Mutating a nanobody against a pentapeptide repeat protein

The surface the binder covers is a stretch of loops and strands on a pentapeptide repeat-containing protein from Cyanophyceae, with a mix of hydrophobic, polar and charged side chains. The binder is a 116-residue nanobody. The structures here are computed, and the effects on binding, however reasonable they sound, are predictions rather than measurements.

Target sequence: MTAEELLKRYAAGERDFSGVDLEGVDLSGADLSGANLSRANLLAADLSGANLSRVNFTYAKLSLAKFIGATLEDANVAETSVVGTSFENANLRGVSGSFGHAHGCFFHNTIGRSGEIFVGPDSIEG

Starting nanobody: EVQLVESGGGQVETGGSLRLSCQASGSLDSIHFIAWFRQRPGKEREFVATIKMKNGSTTYGSSVKGRFTISRDNAKSTVYLQMNSLKPEDTAVYYCYAEGKDDESWGQGTQVTVSS

The two are predicted to dock like this:
């Protein structure tokens, strides 16, 4: 599915995008709040600056994705794959669930589940 | 399930070079990316480098950018990490990681020791 098609369907009121293939898509700045993206393939997708509040990411593949400056407030991240994923400047306040597979994520100036600020390790650069 | 075998680790002096190999079982066709991670003594695993299988694009951790190069040989189902200008801080166990559509795999790790 292309970013354009996803956003058109979202604007039309659709919220269930479970299992969709969005690998490498550019969704930067998008408003997808409240969407169901469970089991979606978002490998290497660009979600920088997106509003992902209350999104269901359960079982999604988020490895190599960029959430730079995105808000994931109250999103569900249970059982996600987050390998090499950037959360620089992201807001993760209130996220539920635990990452299922997490390694090498970048957390720089990231707001954590309880509102704590992470300075983070080295950044991932493309 | 893809199996990964790392090789090429060893001991080298500061300023030296090593080349790590990560050989995958079977074809790379179902693999989305292969990455190198390392675990330094007393630290968590940290990202080193990755290569996407679809288009060959690469990404590096800031502490290794300019010194390490990730590359692949699809015919041999192998990914390499060329490590130049090695420093004592590069001492770690290096792990190869592959993520595909339905599975993830880690190699067993290969030790790299950089002496003063």
């Amino acid at each position: 599915m292309t970013a354009e098609e996803l956003l058109k369907r979202y604007a039309a009121g659709e919220r269930d995008f479970s299992g969709v293939d969005l690998e490498g898509v550019d969704l930067s700045g998008a408003d997808l709040s409240g969407a169901n993206l469970s089991r979606a393939n978002l490998l290497a997708a660009d979600l920088s600056g997106a509003n992902l509040s209350r999104v269901n990411f359960t079982y999604a593949k988020l490895s190599l994705a960029k959430f730079i400056g995105a808000t994931l407030e109250d999103a569900n991240v249970a059982e996600t794959s987050v390998v090499g994923t950037s959360f620089e400047n992201a807001n993760l306040r209130g996220v539920s669930g635990s990452f299922g597979h997490a390694h090498g994520c970048f957390f720089h100036n990231t707001i954590g589940r309880s509102g704590e600020i992470f300075v983070g390790p080295d950044s991932i650069e493309g | 399930e893809v199996q990964l075998v790392e090789s090429g680790g060893g001991q080298v002096e500061t300023g030296g070079s090593l080349r790590l190999s990560c050989q995958a079982s079977g074809s790379l066709d179902s693999i989305h990316f292969i990455a190198w991670f390392r675990q330094r003594p007393g630290k968590e695993r940290e990202f080193v480098a990755t290569i996407k299988m679809k288009n060959g694009s690469t990404t590096y951790g800031s502490s290794v950018k300019g010194r390490f190069t990730i590359s692949r040989d699809n015919a041999k189902s192998t990914v390499y990490l060329q490590m130049n200008s090695l420093k004592p801080e590069d001492t770690a166990v290096y792990y190869c990681y592959a993520e595909g559509k339905d599975d993830e795999s880690w190699g067993q790790g290969t030790q790299v020791t950089v002496s003063s």

Numbering runs sequentially along each chain and follows no antibody scheme. At the start, the nanobody's CDR1 residues H32 and F33 lie against target L43, with F33 also reaching S63, L64 and V83. In CDR2, T50 and K52 touch target L64. In CDR3, Y97 and E104 meet target H101, and E99 hydrogen-bonds to target S63. Framework residues cover target H103 and G104 and reach the C-terminal tail. This design is the current lead, and every round mutates the lead of the moment.

Round 1 makes Y97G, which is predicted to impair binding. The tyrosine packs on target V83 and H101 and hydrogen-bonds to H101. With glycine, the model cannot place the nanobody reliably. Losing both the ring and its hydroxyl probably leaves this patch uncovered.

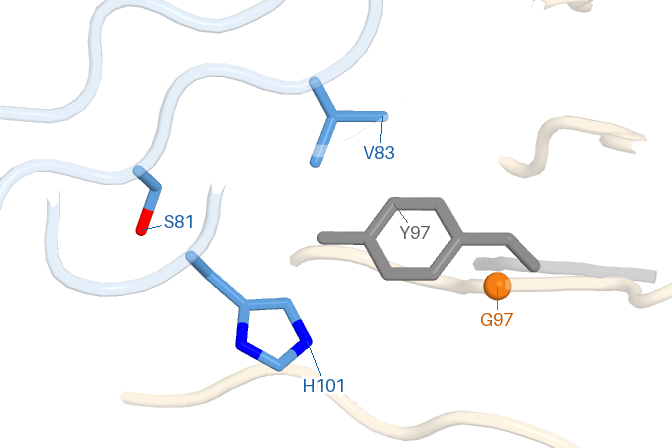
Y97G beside target S81, V83 and H101, with the old side chain gray, the new one orange and target residues blue. Only one of the repeated predictions is pictured each time, with dashes for its possible hydrogen bonds; the text counts only contacts that most of the models share.

Round 2 pairs Y97F with G100T, and the variant underperforms in silico. Phenylalanine keeps the ring but lacks the hydroxyl to bond with target H101. Threonine restricts the CDR3 backbone where glycine only grazes target K61. No dependable pose emerges, and either mutation could be responsible.

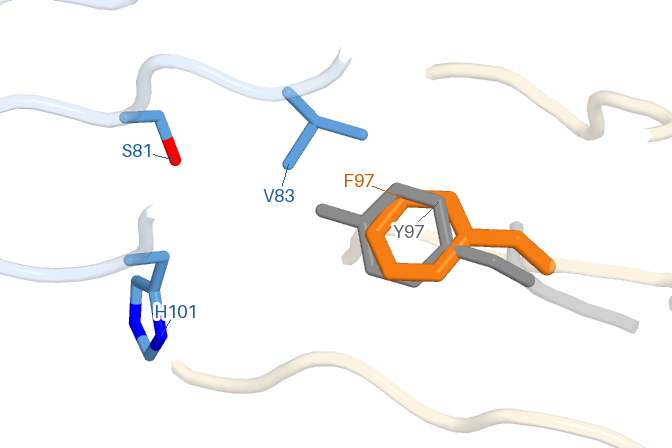
Y97F with target S81, V83 and H101.

In round 3, F33W, T59R, D102E and E104S together weaken the modelled interaction. Tryptophan enlarges a ring that already touches four target residues, arginine puts a charge where threonine meets target I124, and serine shortens the side chain lying on target H101. Binder D102 has little contact to lose. The pose is too uncertain to separate these effects.

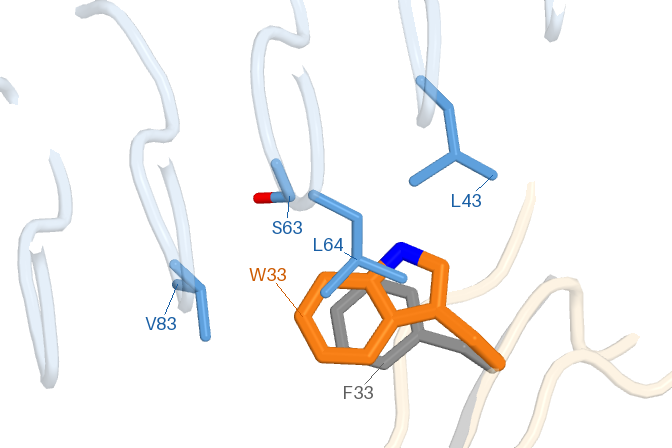
F33W laid onto the earlier design's pose, with target L43, S63, L64 and V83.

Round 4 brings T59I, E99H and K101Y, a set predicted to be harmful. In the lead, T59 rests on target I124, E99 bonds to target S63, and K101 brushes target K61. Losing the glutamate's hydrogen bond is one possible cause, but the variant has no trustworthy pose in which to check.

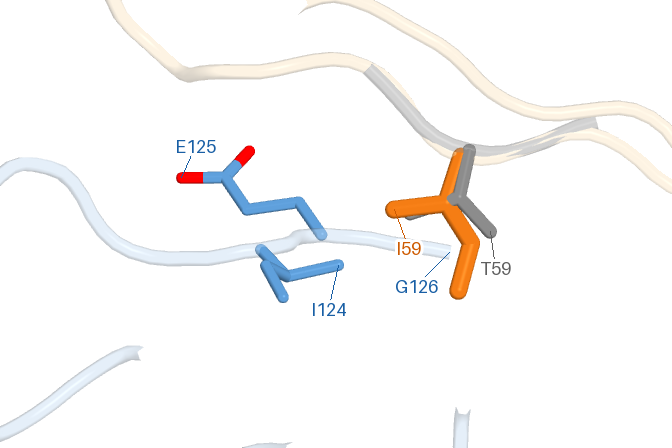
T59I superimposed on the earlier design's pose, near target I124, E125 and G126.

F33Y, alone in round 5, underperforms in silico. The phenylalanine sits among target L43, S63, L64 and V83, and one added hydroxyl leaves the docking uncertain. This mostly hydrophobic patch may have no room or partner for a polar tip.

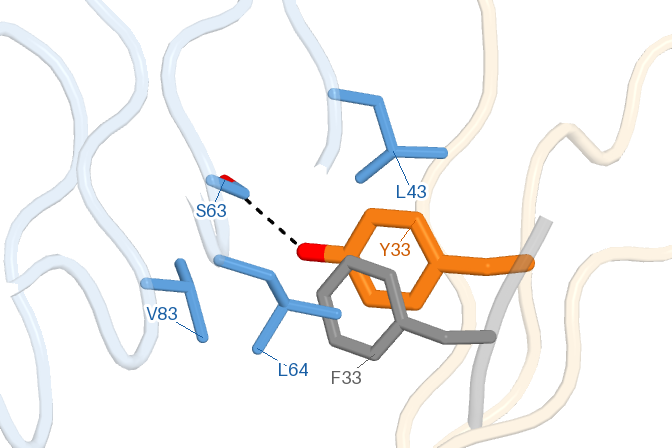
F33Y among target L43, S63, L64 and V83.

Round 6 combines T50G and K54R, which are predicted to improve binding. Binder K54 has no consistent contact, whereas arginine forms salt bridges with target D21 and E23 and packs on E23. Its broad guanidinium group suits two neighbouring carboxylates. Glycine gives up the contact of T50 with target L64, but the pose shifts: binder F47 reaches L64, K52 pairs with target E23, and Y97 gains target H103, while F37 leaves target G104. The two mutations cannot be credited separately, and both enter the current lead.

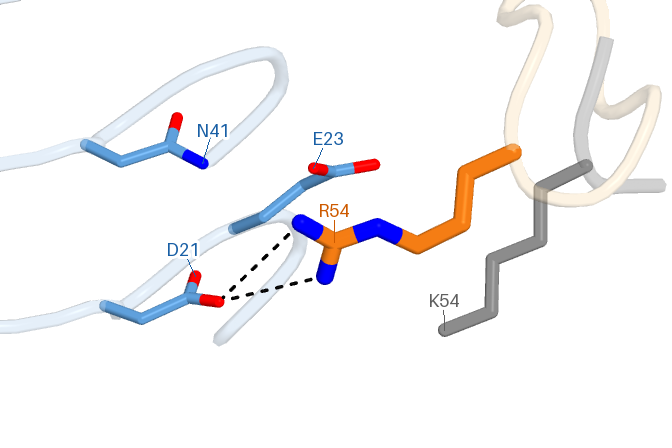
K54R with target D21, E23 and N41.

With F33L, T59I and Y97L in round 7, the modelled interaction gets much weaker. Binder T59 now only skims target L64, but F33 and Y97 both cover target V83, and Y97 also covers H103. Shrinking both rings at once may remove too much packing, though no reliable pose is available to confirm it.

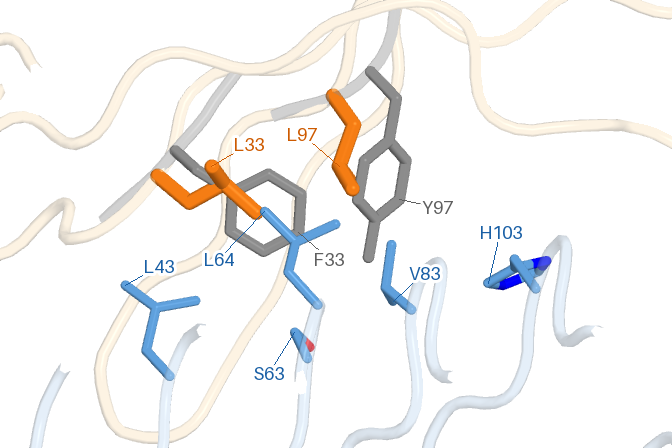
F33L and Y97L with target L43, S63, L64, V83 and H103.

Round 8 tries S57K, and it is predicted to impair binding. The serine makes no lasting contact, while lysine hydrogen-bonds to the backbone of target A44. The contacts do not explain the outcome, and a new hydrogen bond evidently need not mean a better prediction.

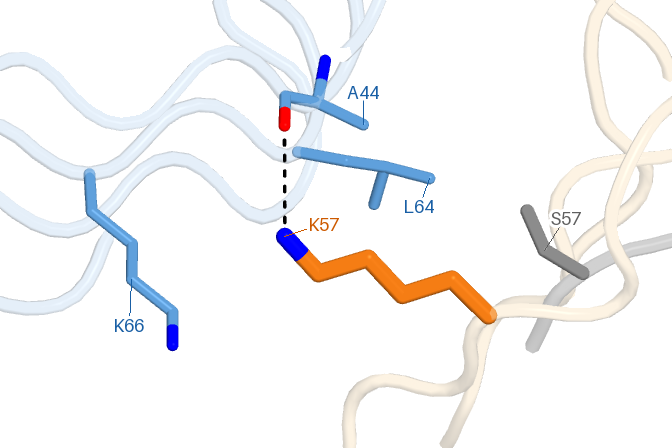
S57K near target A44, L64 and K66.

The round 9 variant, K52L with K101R and E104Y, outperforms the current lead in silico. Leucine drops the salt bridge to target E23 but keeps packing on L43 and A44, nonpolar neighbours that should suit it. Arginine retains a backbone hydrogen bond to target K61. Tyrosine packs on target H101 but loses the glutamate's bond to H103. Elsewhere, binder Y97 bonds to target H101 and E99 to S81, while contacts from Y97 to target H103 and F47 to F106 disappear. All three mutations are carried forward, their individual shares unknown.

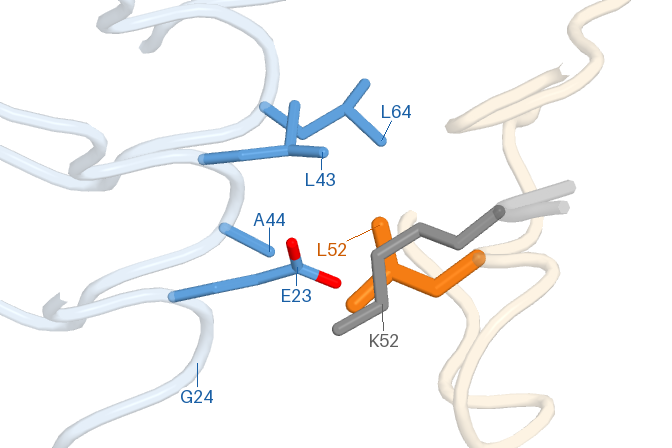
K52L with target E23, G24, L43, A44 and L64.

Round 10 makes R54L, and the modelled interaction gets weaker. The salt bridges to target D21 and E23 vanish, and leucine hardly reaches E23. As a single mutation, this is good evidence that the acidic pair favors arginine here.

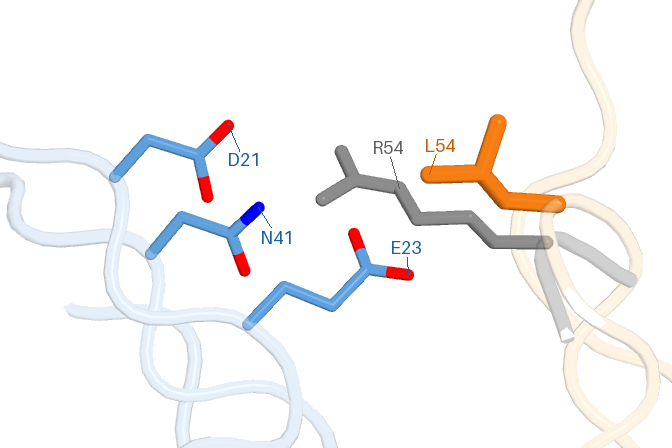
R54L beside target D21, E23 and N41.

R54D and Y97K, in round 11, are predicted to be very harmful. Aspartate would face target D21 and E23 with a like charge, and lysine replaces the ring on target V83 with a flexible, charged chain. Both are plausible liabilities, but the model settles on no clear arrangement.

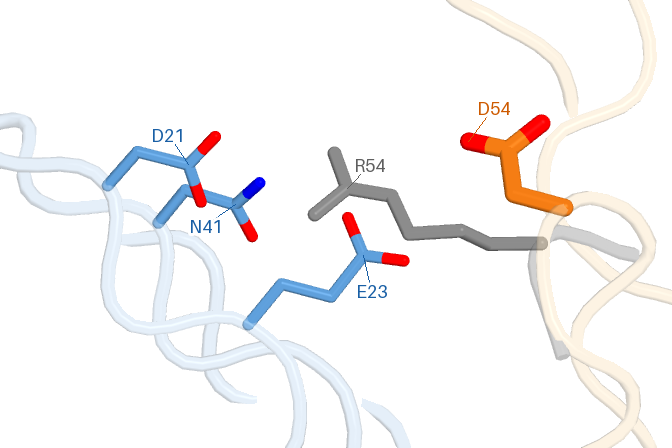
R54D with target D21, E23 and N41.

Round 12 introduces R54V, G100L and R101Y, and the design underperforms in silico. Valine only grazes target E23, leucine finds no stable partner, and tyrosine loses the backbone bond to target K61. Binder R45 gains a salt bridge to target E125 and Y97 regains H103, apparently without making up the difference. The lost bridges at position 54 echo round 10.

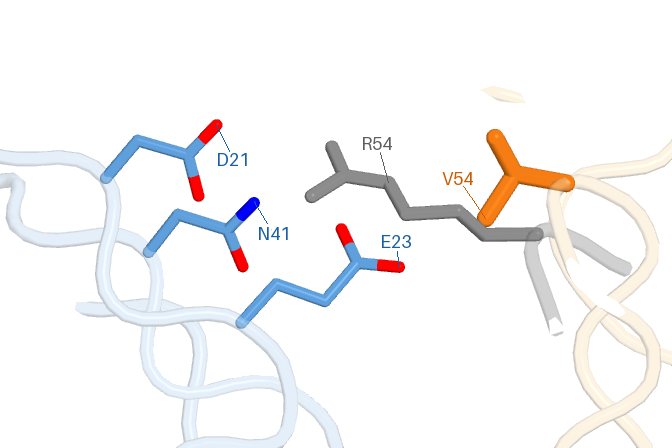
R54V near target D21, E23 and N41.

In round 13, H32R, L52V and Y97T are predicted to impair binding. Where histidine packs on target L43, arginine brings a positive charge close to target K61. Valine touches target E23 and L43 but misses A44, and threonine keeps neither of the tyrosine's contacts with target V83 and H101. Binder R101 also loses its bond to K61. Repulsion and lost packing may outweigh new contacts from binder F47 to target F106 and Y104 to S81.

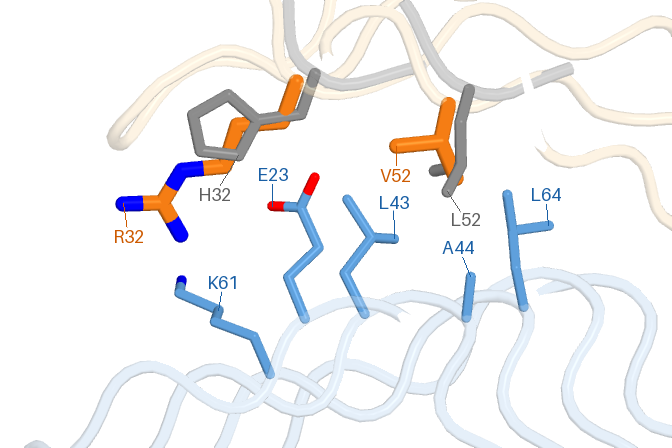
L52V and H32R with target E23, L43, A44, K61 and L64.

Round 14 reverses an earlier mutation with Y104E, which is predicted to be helpful. Tyrosine packs only on target H101, while glutamate packs on both H101 and H103 and hydrogen-bonds to H103, a natural pairing of carboxylate and imidazole. Binder H32 also gains target K61, L52 gains E23, and Y97 gains H103. This becomes the current lead, and it suggests that the round 9 gain came from K52L, K101R or both.

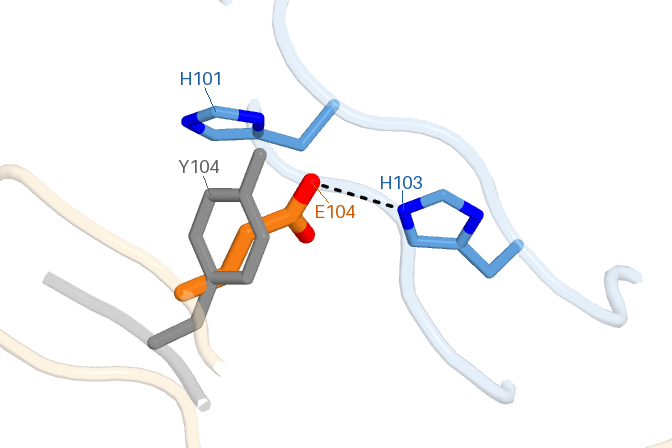
Y104E with target H101 and H103.

Y97F and E104R make up round 15, and the modelled interaction weakens. Phenylalanine keeps target V83 but loses H103. Arginine packs on and bonds to target H101, yet it too leaves H103. Binder F47 picks up target G104, but the reduced coverage of H103 may matter more.

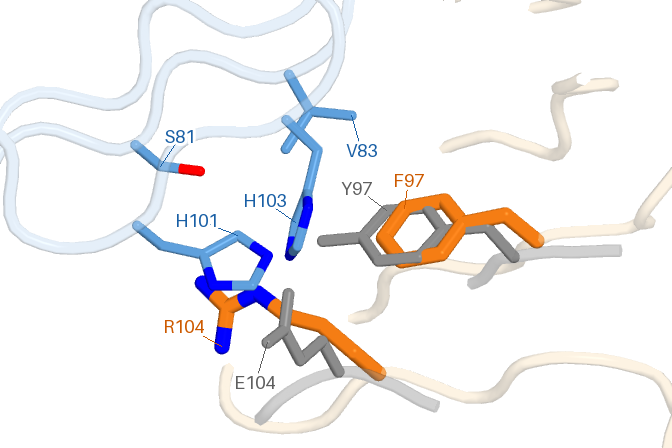
E104R and Y97F with target S81, V83, H101 and H103.

Round 16 applies F33N, R54F, E99P and E104S, which are predicted to impair binding severely. They remove the hydrophobic ring on target L64 and V83, the salt bridges to D21 and E23, and the side chains bonding to S63, S81 and H103. No credible pose remains, so the loss cannot be apportioned.

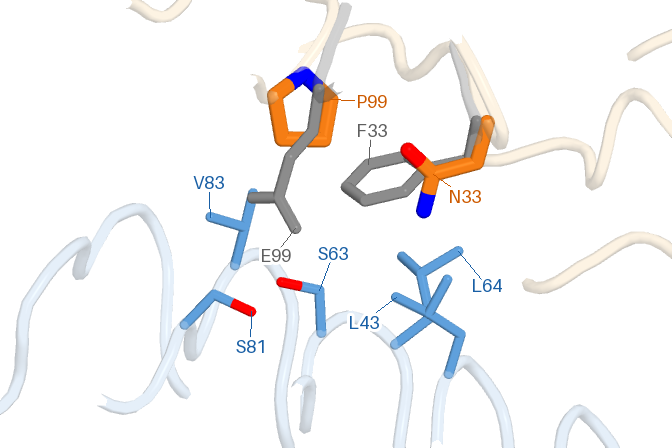
F33N and E99P placed on the earlier design's pose, with target L43, S63, L64, S81 and V83.

Round 17 tests F33L, Y97F, E99Q and E104V, and the variant underperforms by a wide margin in silico. Glutamine preserves the hydrogen bonds to target S63 and S81. Leucine, however, keeps only L64 of the four target residues that F33 touches, and positions 97 and 104 both lose target H103. Binder F37 gains target G104, but E44 comes near the like-charged target D122. The accumulated losses probably explain the drop.

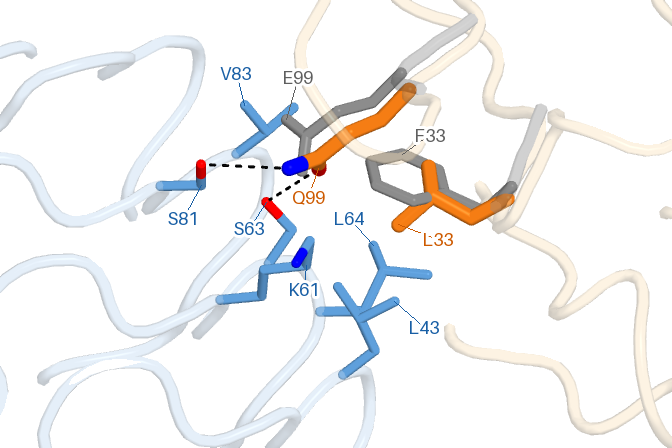
F33L and E99Q with target L43, K61, S63, L64, S81 and V83.

In round 18, H32Y, F33L, N55I and S57K together are predicted to improve binding. Tyrosine keeps the histidine's packing on target L43 and K61. Leucine again touches only target L64, but binder L52 and T59 now join it there, and F47 gains target G104. Positions 55 and 57 go from no regular contact to engaging the target: isoleucine packs on E23, and lysine packs on A44 and bonds to the backbones of G24 and A44. Binder R54 stops packing on E23 but keeps its salt bridges. All four mutations are kept. S57K underperforms alone in round 8 and F33L appears in two much weaker variants, so their effects may depend on their neighbours, or the other mutations may compensate.

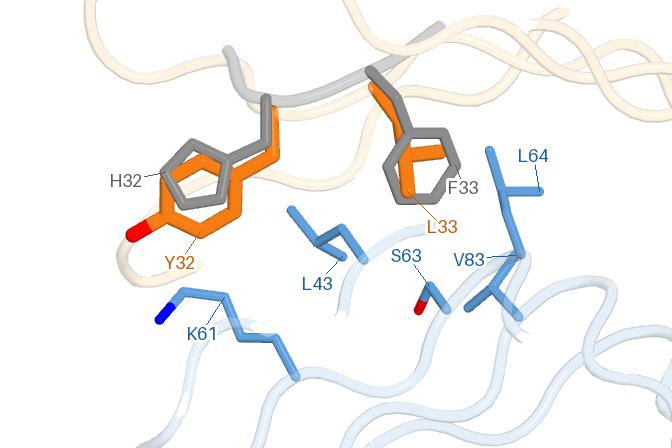
F33L and H32Y with target L43, K61, S63, L64 and V83.

The round 18 design is the best overall. It carries H32Y, F33L, T50G, K52L, K54R, N55I, S57K and K101R, far outperforms the start in silico, and has a confidently predicted interface.

Final nanobody: EVQLVESGGGQVETGGSLRLSCQASGSLDSIYLIAWFRQRPGKEREFVAGILMRIGKTTYGSSVKGRFTISRDNAKSTVYLQMNSLKPEDTAVYYCYAEGRDDESWGQGTQVTVSS

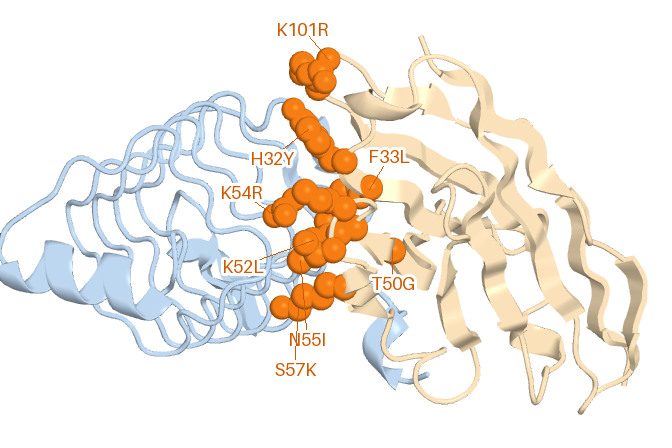
The final complex, with the target pale blue, the binder pale orange and side chains that differ from the start as orange spheres.

For this target, the predictions favor arginine at binder position 54, facing the acidic D21 and E23. They favor nonpolar packing over target L43, A44 and L64, supplied by binder Y32, L33, F47 and L52. Around target V83, H101 and H103, they favor tyrosine at 97 and glutamate at 104, supported by framework F37 and W106. Binder 99 offers hydrogen bonds to target S63 and S81, while I55 and K57 extend the contact over target E23, G24 and A44, with support only in combination. The changes to avoid, by these predictions, are hydrophobic or acidic replacements at 54, a tyrosine hydroxyl at 33, loss of the tyrosine at 97, and mutations that give up target H103. A positive charge at 32, near target K61, is also suspect.